# Side-chain replacements in an antibody Fv against ubiquitin-related modifier 1

The starting design was an antibody Fv modelled against ubiquitin-related modifier 1 from *Aspergillus oryzae*, which it engaged through its heavy-chain loops. All structures and binding effects described here were computed, not measured.

Target: MTTDTEINPESARPEAHGSLSVTVEFTGGLEMLFSNERKHSVTLPARLSDGGRPSISFLLEYLVKNVMKDERKELFMLEDNVRPGILVLINDADWELEGEEKYELQPADNIVFVSTLHGG

Starting design: VH: QVQLVESGGGVVRPGRSLRLSCAASGFTLYRYAMNWVRQAPGKGLEWVAYIEPGSGITYYRDSVKGRFTISRDDSKNTLYLQMNSLRTEDTAVYYCARETPKKVPGHDPILTMGVWGLGTTVTVSS VL: DIVMTQSPLSLSVTPGEPASISCRSSQSLVNSNGNNLLDWYLQKPGHSPQLLIYLVSNRASGVPDRFSGSGSGTEYTLKISRVEAEDVGVYYCMQNLQLRRTFGQGTKLEIK

The two are predicted to dock like this:
């Protein structure tokens, strides 16, 4: 008798559930768009509906939709990316070295957004 | 590979004009504030001009204000310096330099000139 | 403008010996967040300037740990614990408090 003991348990679904936590920091005045909080703990799905992993692009959309308090999203995003003058650090490295918005997030990543505008 | 390459330098007489270009590669110029910095022969470094991304707000050292114009064409990933009414004291190697975010433990990141071009030489003489 | 004053302007050092370069500003370089906005650059012979140290004491990527910076307010110091041949060049301090940056006169480091 092979009464299968593997009744669809959660441990049998590879990457079907789980979450990915990252830290997001807003600096250079950007924190004003996000409740005046410099540091945010953000939990994302470990797997997207298309089976892929969340990227910085996904994080940007998430932040605008769920975290940002100012309705003028152009103060943070333009044309599906950060607006000109917002710079991004991934684990202390400029995202230019990590693939920019296509970088796939890893657990415990630290993402810092720096605004250069109004510094003028 | 992040790189800045200046061009357009040359030898000109006083009162003439030159336009310098700074071609960016390995990154998108669009996101960054940019500077020009110059170095006269045998002398130190002297900041010349700054331009913001997006807004295009500019700042100049007093000695070039009204004669020099910093500009950018982000679609060509290129920074420019239009130098009019050139004087002998404008003779220098001209560098473009990118504002670069630097992380500081326990503090907000700072912006400083972390990426520099190769330089192009401008000689103003009669 | 903030005037940056370096000393010495020239330094000749035996390989393996320490070197020290001073930089003084005409006004405090401390911003509203308490940060001292002072950077150091190295220009090797025939090359463009490169960022060496930012925010007083933070080494830029690839800079050996024999380089260290210290200071606050109006007085800053760059130290090289053991000078090597590759350290030859001109060292500049720069105030990063204002967008219109100003540099020290430079300190030329040579090997004896």

Numbering is sequential along each chain. Heavy-chain P101 and P109 in CDR-H3 covered a strand surface formed by target T27, L87, L89, V112 and V114. Around it, heavy-chain R31 paired with target E100, R98 with target D94 and E96, and D108 with target R38. Each variant was built from, and compared with, the best design so far (the incumbent).

## Heavy-chain P101F and light-chain L99Y

Heavy-chain P101 rested on target L87 and L89, while light-chain L99 grazed target G119 and G120. Once both were replaced, the predicted interaction was severely undermined. No reliable pose emerged, so crowding by either aromatic ring was only a possible explanation.

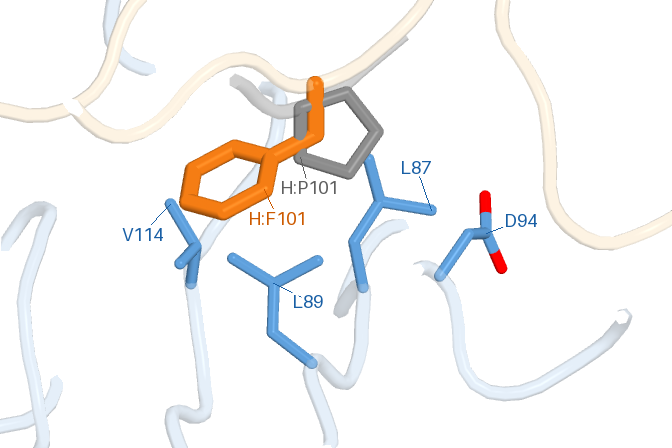
Heavy-chain P101F (old side chain gray, new orange) with target L87, L89, D94 and V114 (blue). Only one of the repeated predictions is pictured each time, with dashes for its possible hydrogen bonds; the description keeps to bonds found in a majority of the models.

## Heavy-chain Y30M/R31Y

In CDR-H1, Y30 lay against target P84, and R31 contacted target G85, W95 and E100. With these replacements, predicted binding stayed about level, and the incumbent remained. Y31 lost the salt bridge but reached target N81 and V82, and heavy-chain T28 hydrogen-bonded to target E100. M30 only brushed target P84, so gains and losses may have cancelled.

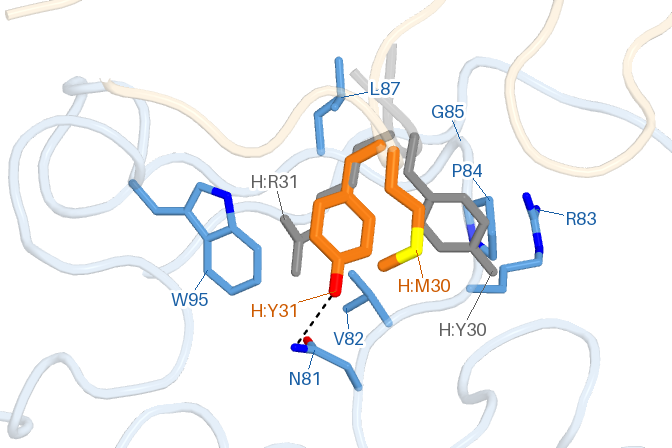
Heavy-chain Y30M/R31Y with target N81, V82, P84, G85 and W95.

## Heavy-chain S55G and light-chain V56A

Neither original residue touched the target consistently. The computed effect of replacing them was to weaken binding greatly. The variant could not be placed with confidence, and the contacts did not explain why.

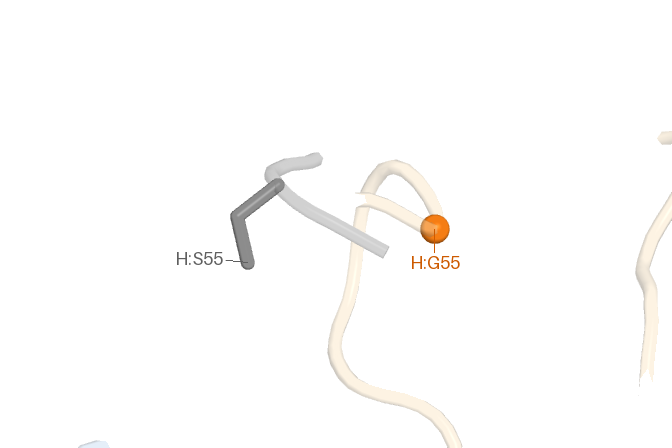
Heavy-chain S55G, with the incumbent overlaid on the variant's pose and no target residue near enough to draw.

## Heavy-chain Y30R/H107V

Y30 contacted target P84, whereas H107 in CDR-H3 had no regular partner. The variant complex was predicted to hold slightly more tightly, and this design became the incumbent. R30 still met target P84, V107 remained free, and heavy-chain P101 gained contact with target D94. Arginine may have suited the nearby acidic target E79, but neither replacement was tested alone.

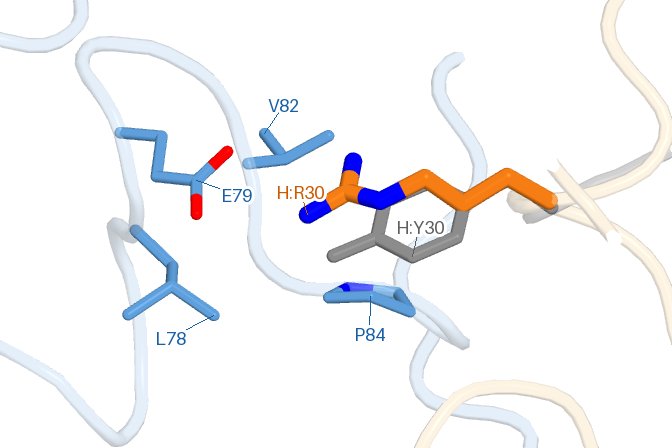
Heavy-chain Y30R with target L78, E79, V82 and P84.

## Heavy-chain T28R/R30E

T28 lightly touched target E100, and R30 rested on target P84. Were the binder to adopt this pair, essentially no change in binding would be expected; it was not kept. R28 formed salt bridges with target E100 and E101, perhaps offset by looser packing at E30 and the loss of contact between heavy-chain K103 and target L89.

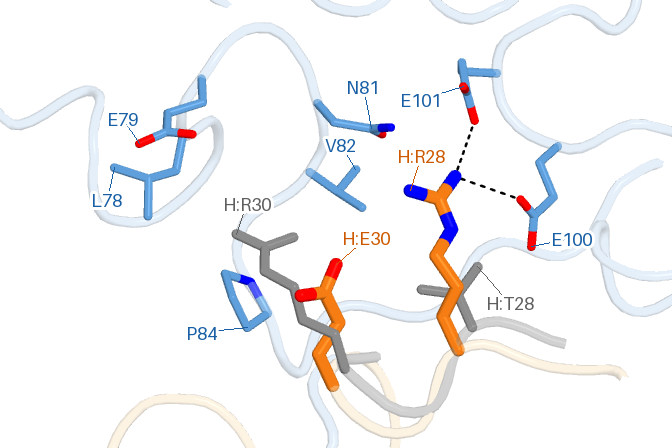
Heavy-chain T28R/R30E with target E79, P84, E100 and E101.

## Heavy-chain R30F/P109I

R30 lay on target P84, and P109 on target T27, L89 and V114. The prediction pointed to a large loss of affinity, with no dependable pose. Proline's compact, rigid ring may have shaped CDR-H3 to fit the strands, although F30 could also have been responsible.

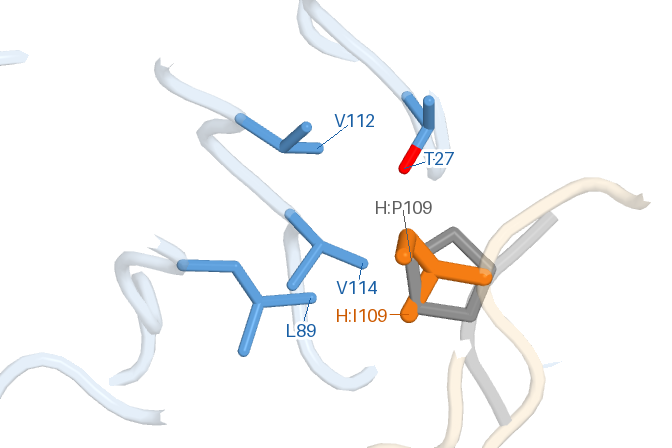
Heavy-chain P109I with target T27, L89, V112 and V114.

## Heavy-chain T28H/S55M/L111H

T28 and S55 grazed target E100 and L117, respectively, while L111 sat against target T116. Once all three were replaced, the modelled interaction was much weaker and its geometry uncertain. A polar ring may have fitted poorly in place of leucine, but the effects could not be separated.

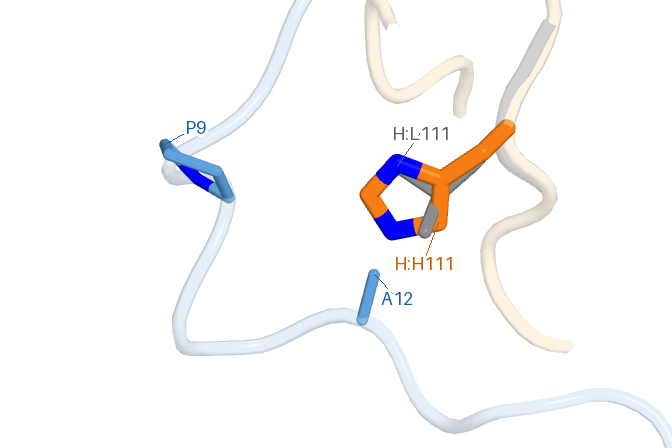
Heavy-chain L111H with target P9 and A12, the incumbent overlaid on the variant's pose.

## Heavy-chain R31K/P101N/D108Y

R31 paired with target E100 and E101, P101 covered target L87, L89 and D94, and D108 paired with target R38. With these replacements, predicted binding fell sharply and no trustworthy pose remained. Removing the charge facing target R38 and putting an amide against the leucines were both plausible causes.

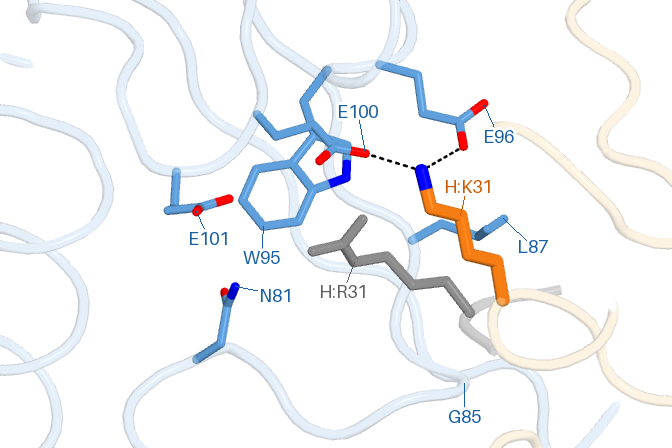
Heavy-chain R31K with target W95, E96, E100 and E101.

## Heavy-chain S55D/I57T

In CDR-H2, S55 skimmed target L117 and I57 made no lasting contact. The predicted effect was to leave binding much as it was, so the incumbent stood. Heavy-chain E52 and Y59 gained hydrogen bonds to the backbone of the target's C-terminal tail, possibly balanced by heavy-chain P109 losing target T27.

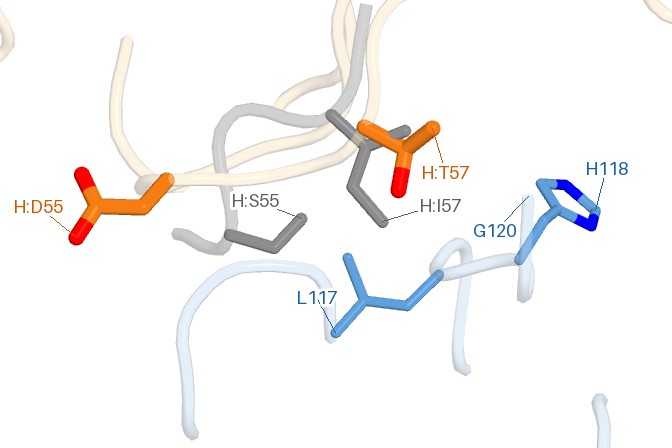
Heavy-chain S55D/I57T with target L117, H118 and G120.

## Heavy-chain P101V and light-chain L99I

Heavy-chain P101 contacted target L87, L89 and D94, while light-chain L99 had no consistent partner. The variant complex was predicted to be tighter, and both replacements were carried forward. V101 kept the same partners, and I99 reached target H118. Compact aliphatic side chains apparently suited these sites better than the aromatic pair, though either could have supplied the gain.

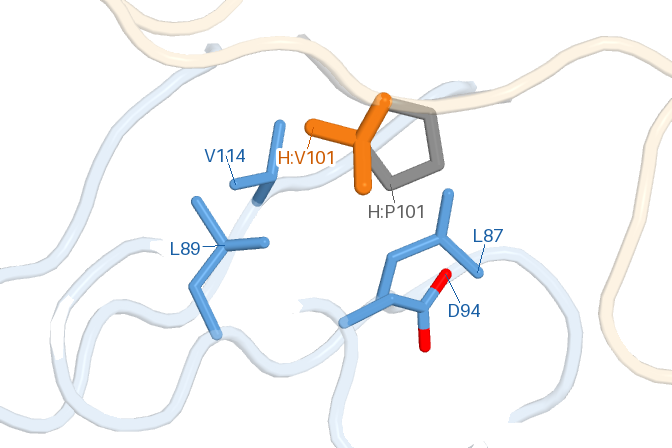
Heavy-chain P101V with target L87, L89, D94 and V114.

## Heavy-chain R30W/Y59L

R30 rested on target P84, and Y59 in CDR-H2 brushed target H118 and G120. Were the binder to take on both replacements, a loss of binding would be expected. W30 spread across target R83 and P84, but L59 made no stable contact and heavy-chain P109 left target T27, which may have outweighed the added packing.

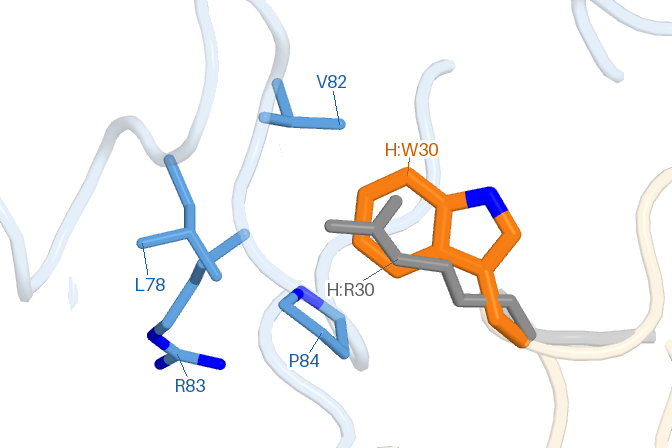
Heavy-chain R30W with target L78, V82, R83 and P84.

## Heavy-chain S55D and light-chain N33D/Q98E

Heavy-chain S55 just reached target L117; light-chain N33 and Q98 had no persistent contacts. The prediction indicated a gain in affinity, making this variant the incumbent. None of the new carboxylates engaged the target steadily, so contacts did not explain the gain. S55D had earlier made little difference alongside I57T, hinting at a light-chain contribution.

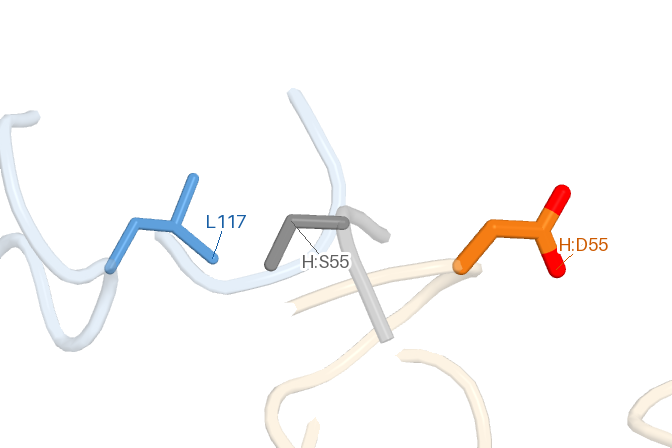
Heavy-chain S55D with target L117.

## Heavy-chain E52Q/K103Y

E52 lay against target L117 and H118, hydrogen-bonding to the latter's backbone, and K103 contacted target L89 and D92. Once both were replaced, the predicted interaction weakened. Q52 kept the hydrogen bond but lost packing against target H118, while Y103 retained both partners. That lost packing, or removal of a positive charge beside target D92, may have been the cause.

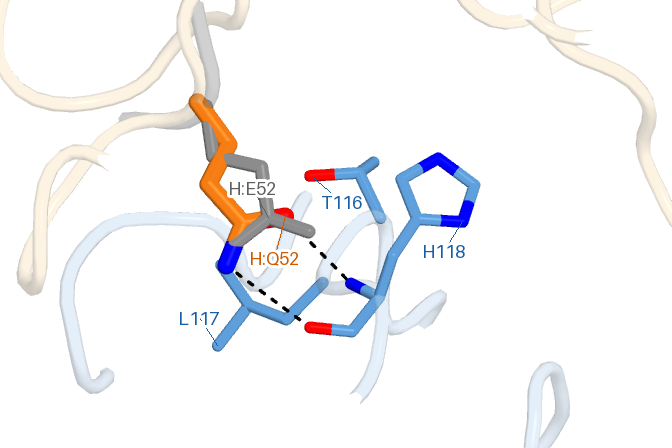
Heavy-chain E52Q with target T116, L117 and H118.

## Heavy-chain R30Y and light-chain D33N

Heavy-chain R30 touched target P84, whereas light-chain D33 had no steady partner. With both returned to their starting identities, computed binding went down. Y30 still met target P84, but heavy-chain E52 lost packing against target H118. At least one of the two charged residues therefore seemed useful, perhaps indirectly.

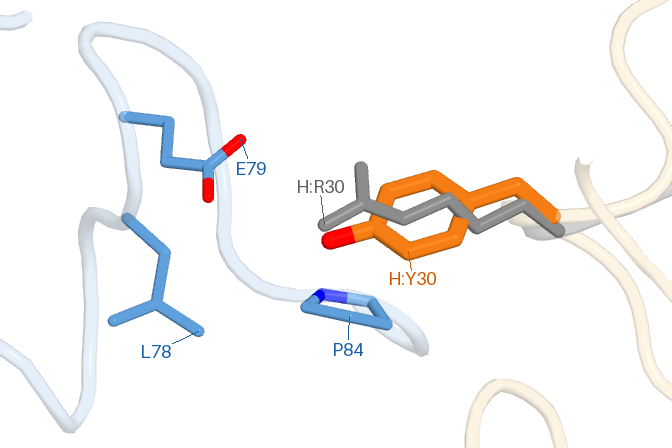
Heavy-chain R30Y with target L78, E79 and P84.

## Heavy-chain I57E/K103R

I57 grazed target H118, and K103 lay across target L89 and D92. The modelled effect on binding was negligible, and the pair was not retained. R103 kept target L89 and traded target D92 for a salt bridge with target E25, while heavy-chain E52 lost packing against target H118. These exchanges probably evened out.

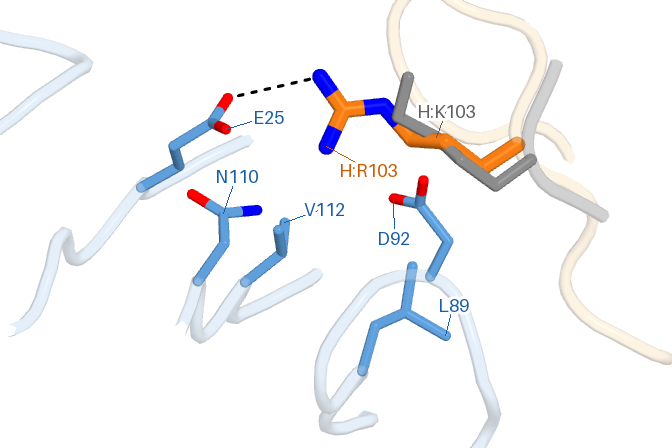
Heavy-chain K103R with target E25, L89 and D92.

## Heavy-chain Y50Q/E52M

Y50 made marginal contact with target T116, and E52 held target L117 and H118. The variant complex was predicted to be looser than the incumbent's. Q50 had no regular contact, and M52 merely brushed target T116. Losing the hydrogen bond to the tail's backbone likely contributed, despite a new contact between heavy-chain L111 and target G120.

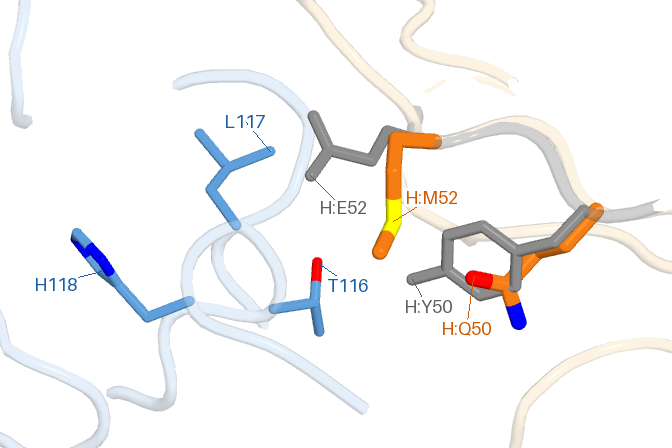
Heavy-chain Y50Q/E52M with target T116, L117 and H118.

## Heavy-chain Y30R/S55D/P101V/H107V and light-chain N33D/Q98E/L99I

The best design overall combined these replacements. It was predicted to bind far better than the starting design, with moderate confidence in the modelled interface.

Final design: VH: QVQLVESGGGVVRPGRSLRLSCAASGFTLRRYAMNWVRQAPGKGLEWVAYIEPGDGITYYRDSVKGRFTISRDDSKNTLYLQMNSLRTEDTAVYYCARETVKKVPGVDPILTMGVWGLGTTVTVSS VL: DIVMTQSPLSLSVTPGEPASISCRSSQSLVNSDGNNLLDWYLQKPGHSPQLLIYLVSNRASGVPDRFSGSGSGTEYTLKISRVEAEDVGVYYCMQNLEIRRTFGQGTKLEIK

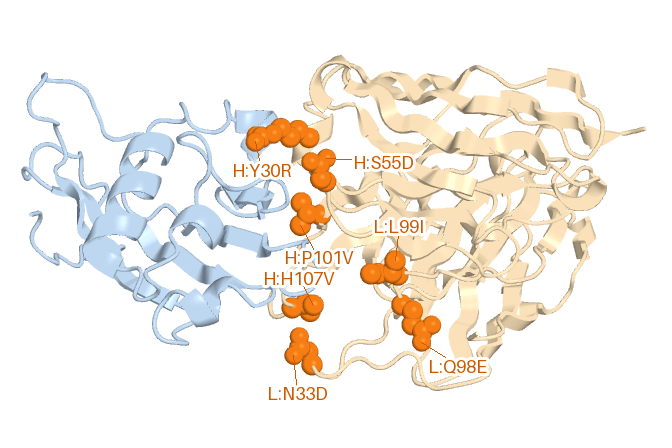
The final complex, with the target pale blue, the binder pale orange and side chains that differ from the start as orange spheres.

The predictions favored compact nonpolar side chains over the target's strands: valine at heavy-chain 101 against target L87 and L89, and proline at heavy-chain 109 against target T27, L89 and V114. Complementary charges ringed this patch, with heavy-chain R31, R98, K103 and D108 facing target E100, E96, D92 and R38, respectively. Tyrosine at 31 and arginine at 103 were tolerated in the pairs tested. Heavy-chain Y32 hydrogen-bonded to target D94, and heavy-chain R30 and P53 covered target P84.

Along the target's tail, the predictions favored a hydrogen-bond acceptor, preferably glutamate, at heavy-chain 52, and aliphatic residues at heavy-chain 111 and light-chain 99. Acidic residues at heavy-chain 55 and light-chain 33 and 98 helped as a group, without steady contacts.

They disfavored variants with phenylalanine or asparagine at heavy-chain 101, glycine or methionine at heavy-chain 55, an aromatic in place of heavy-chain R30, or a replacement of heavy-chain D108, P109 or L111. Every variant carried several replacements, so each single-position preference remained an inference.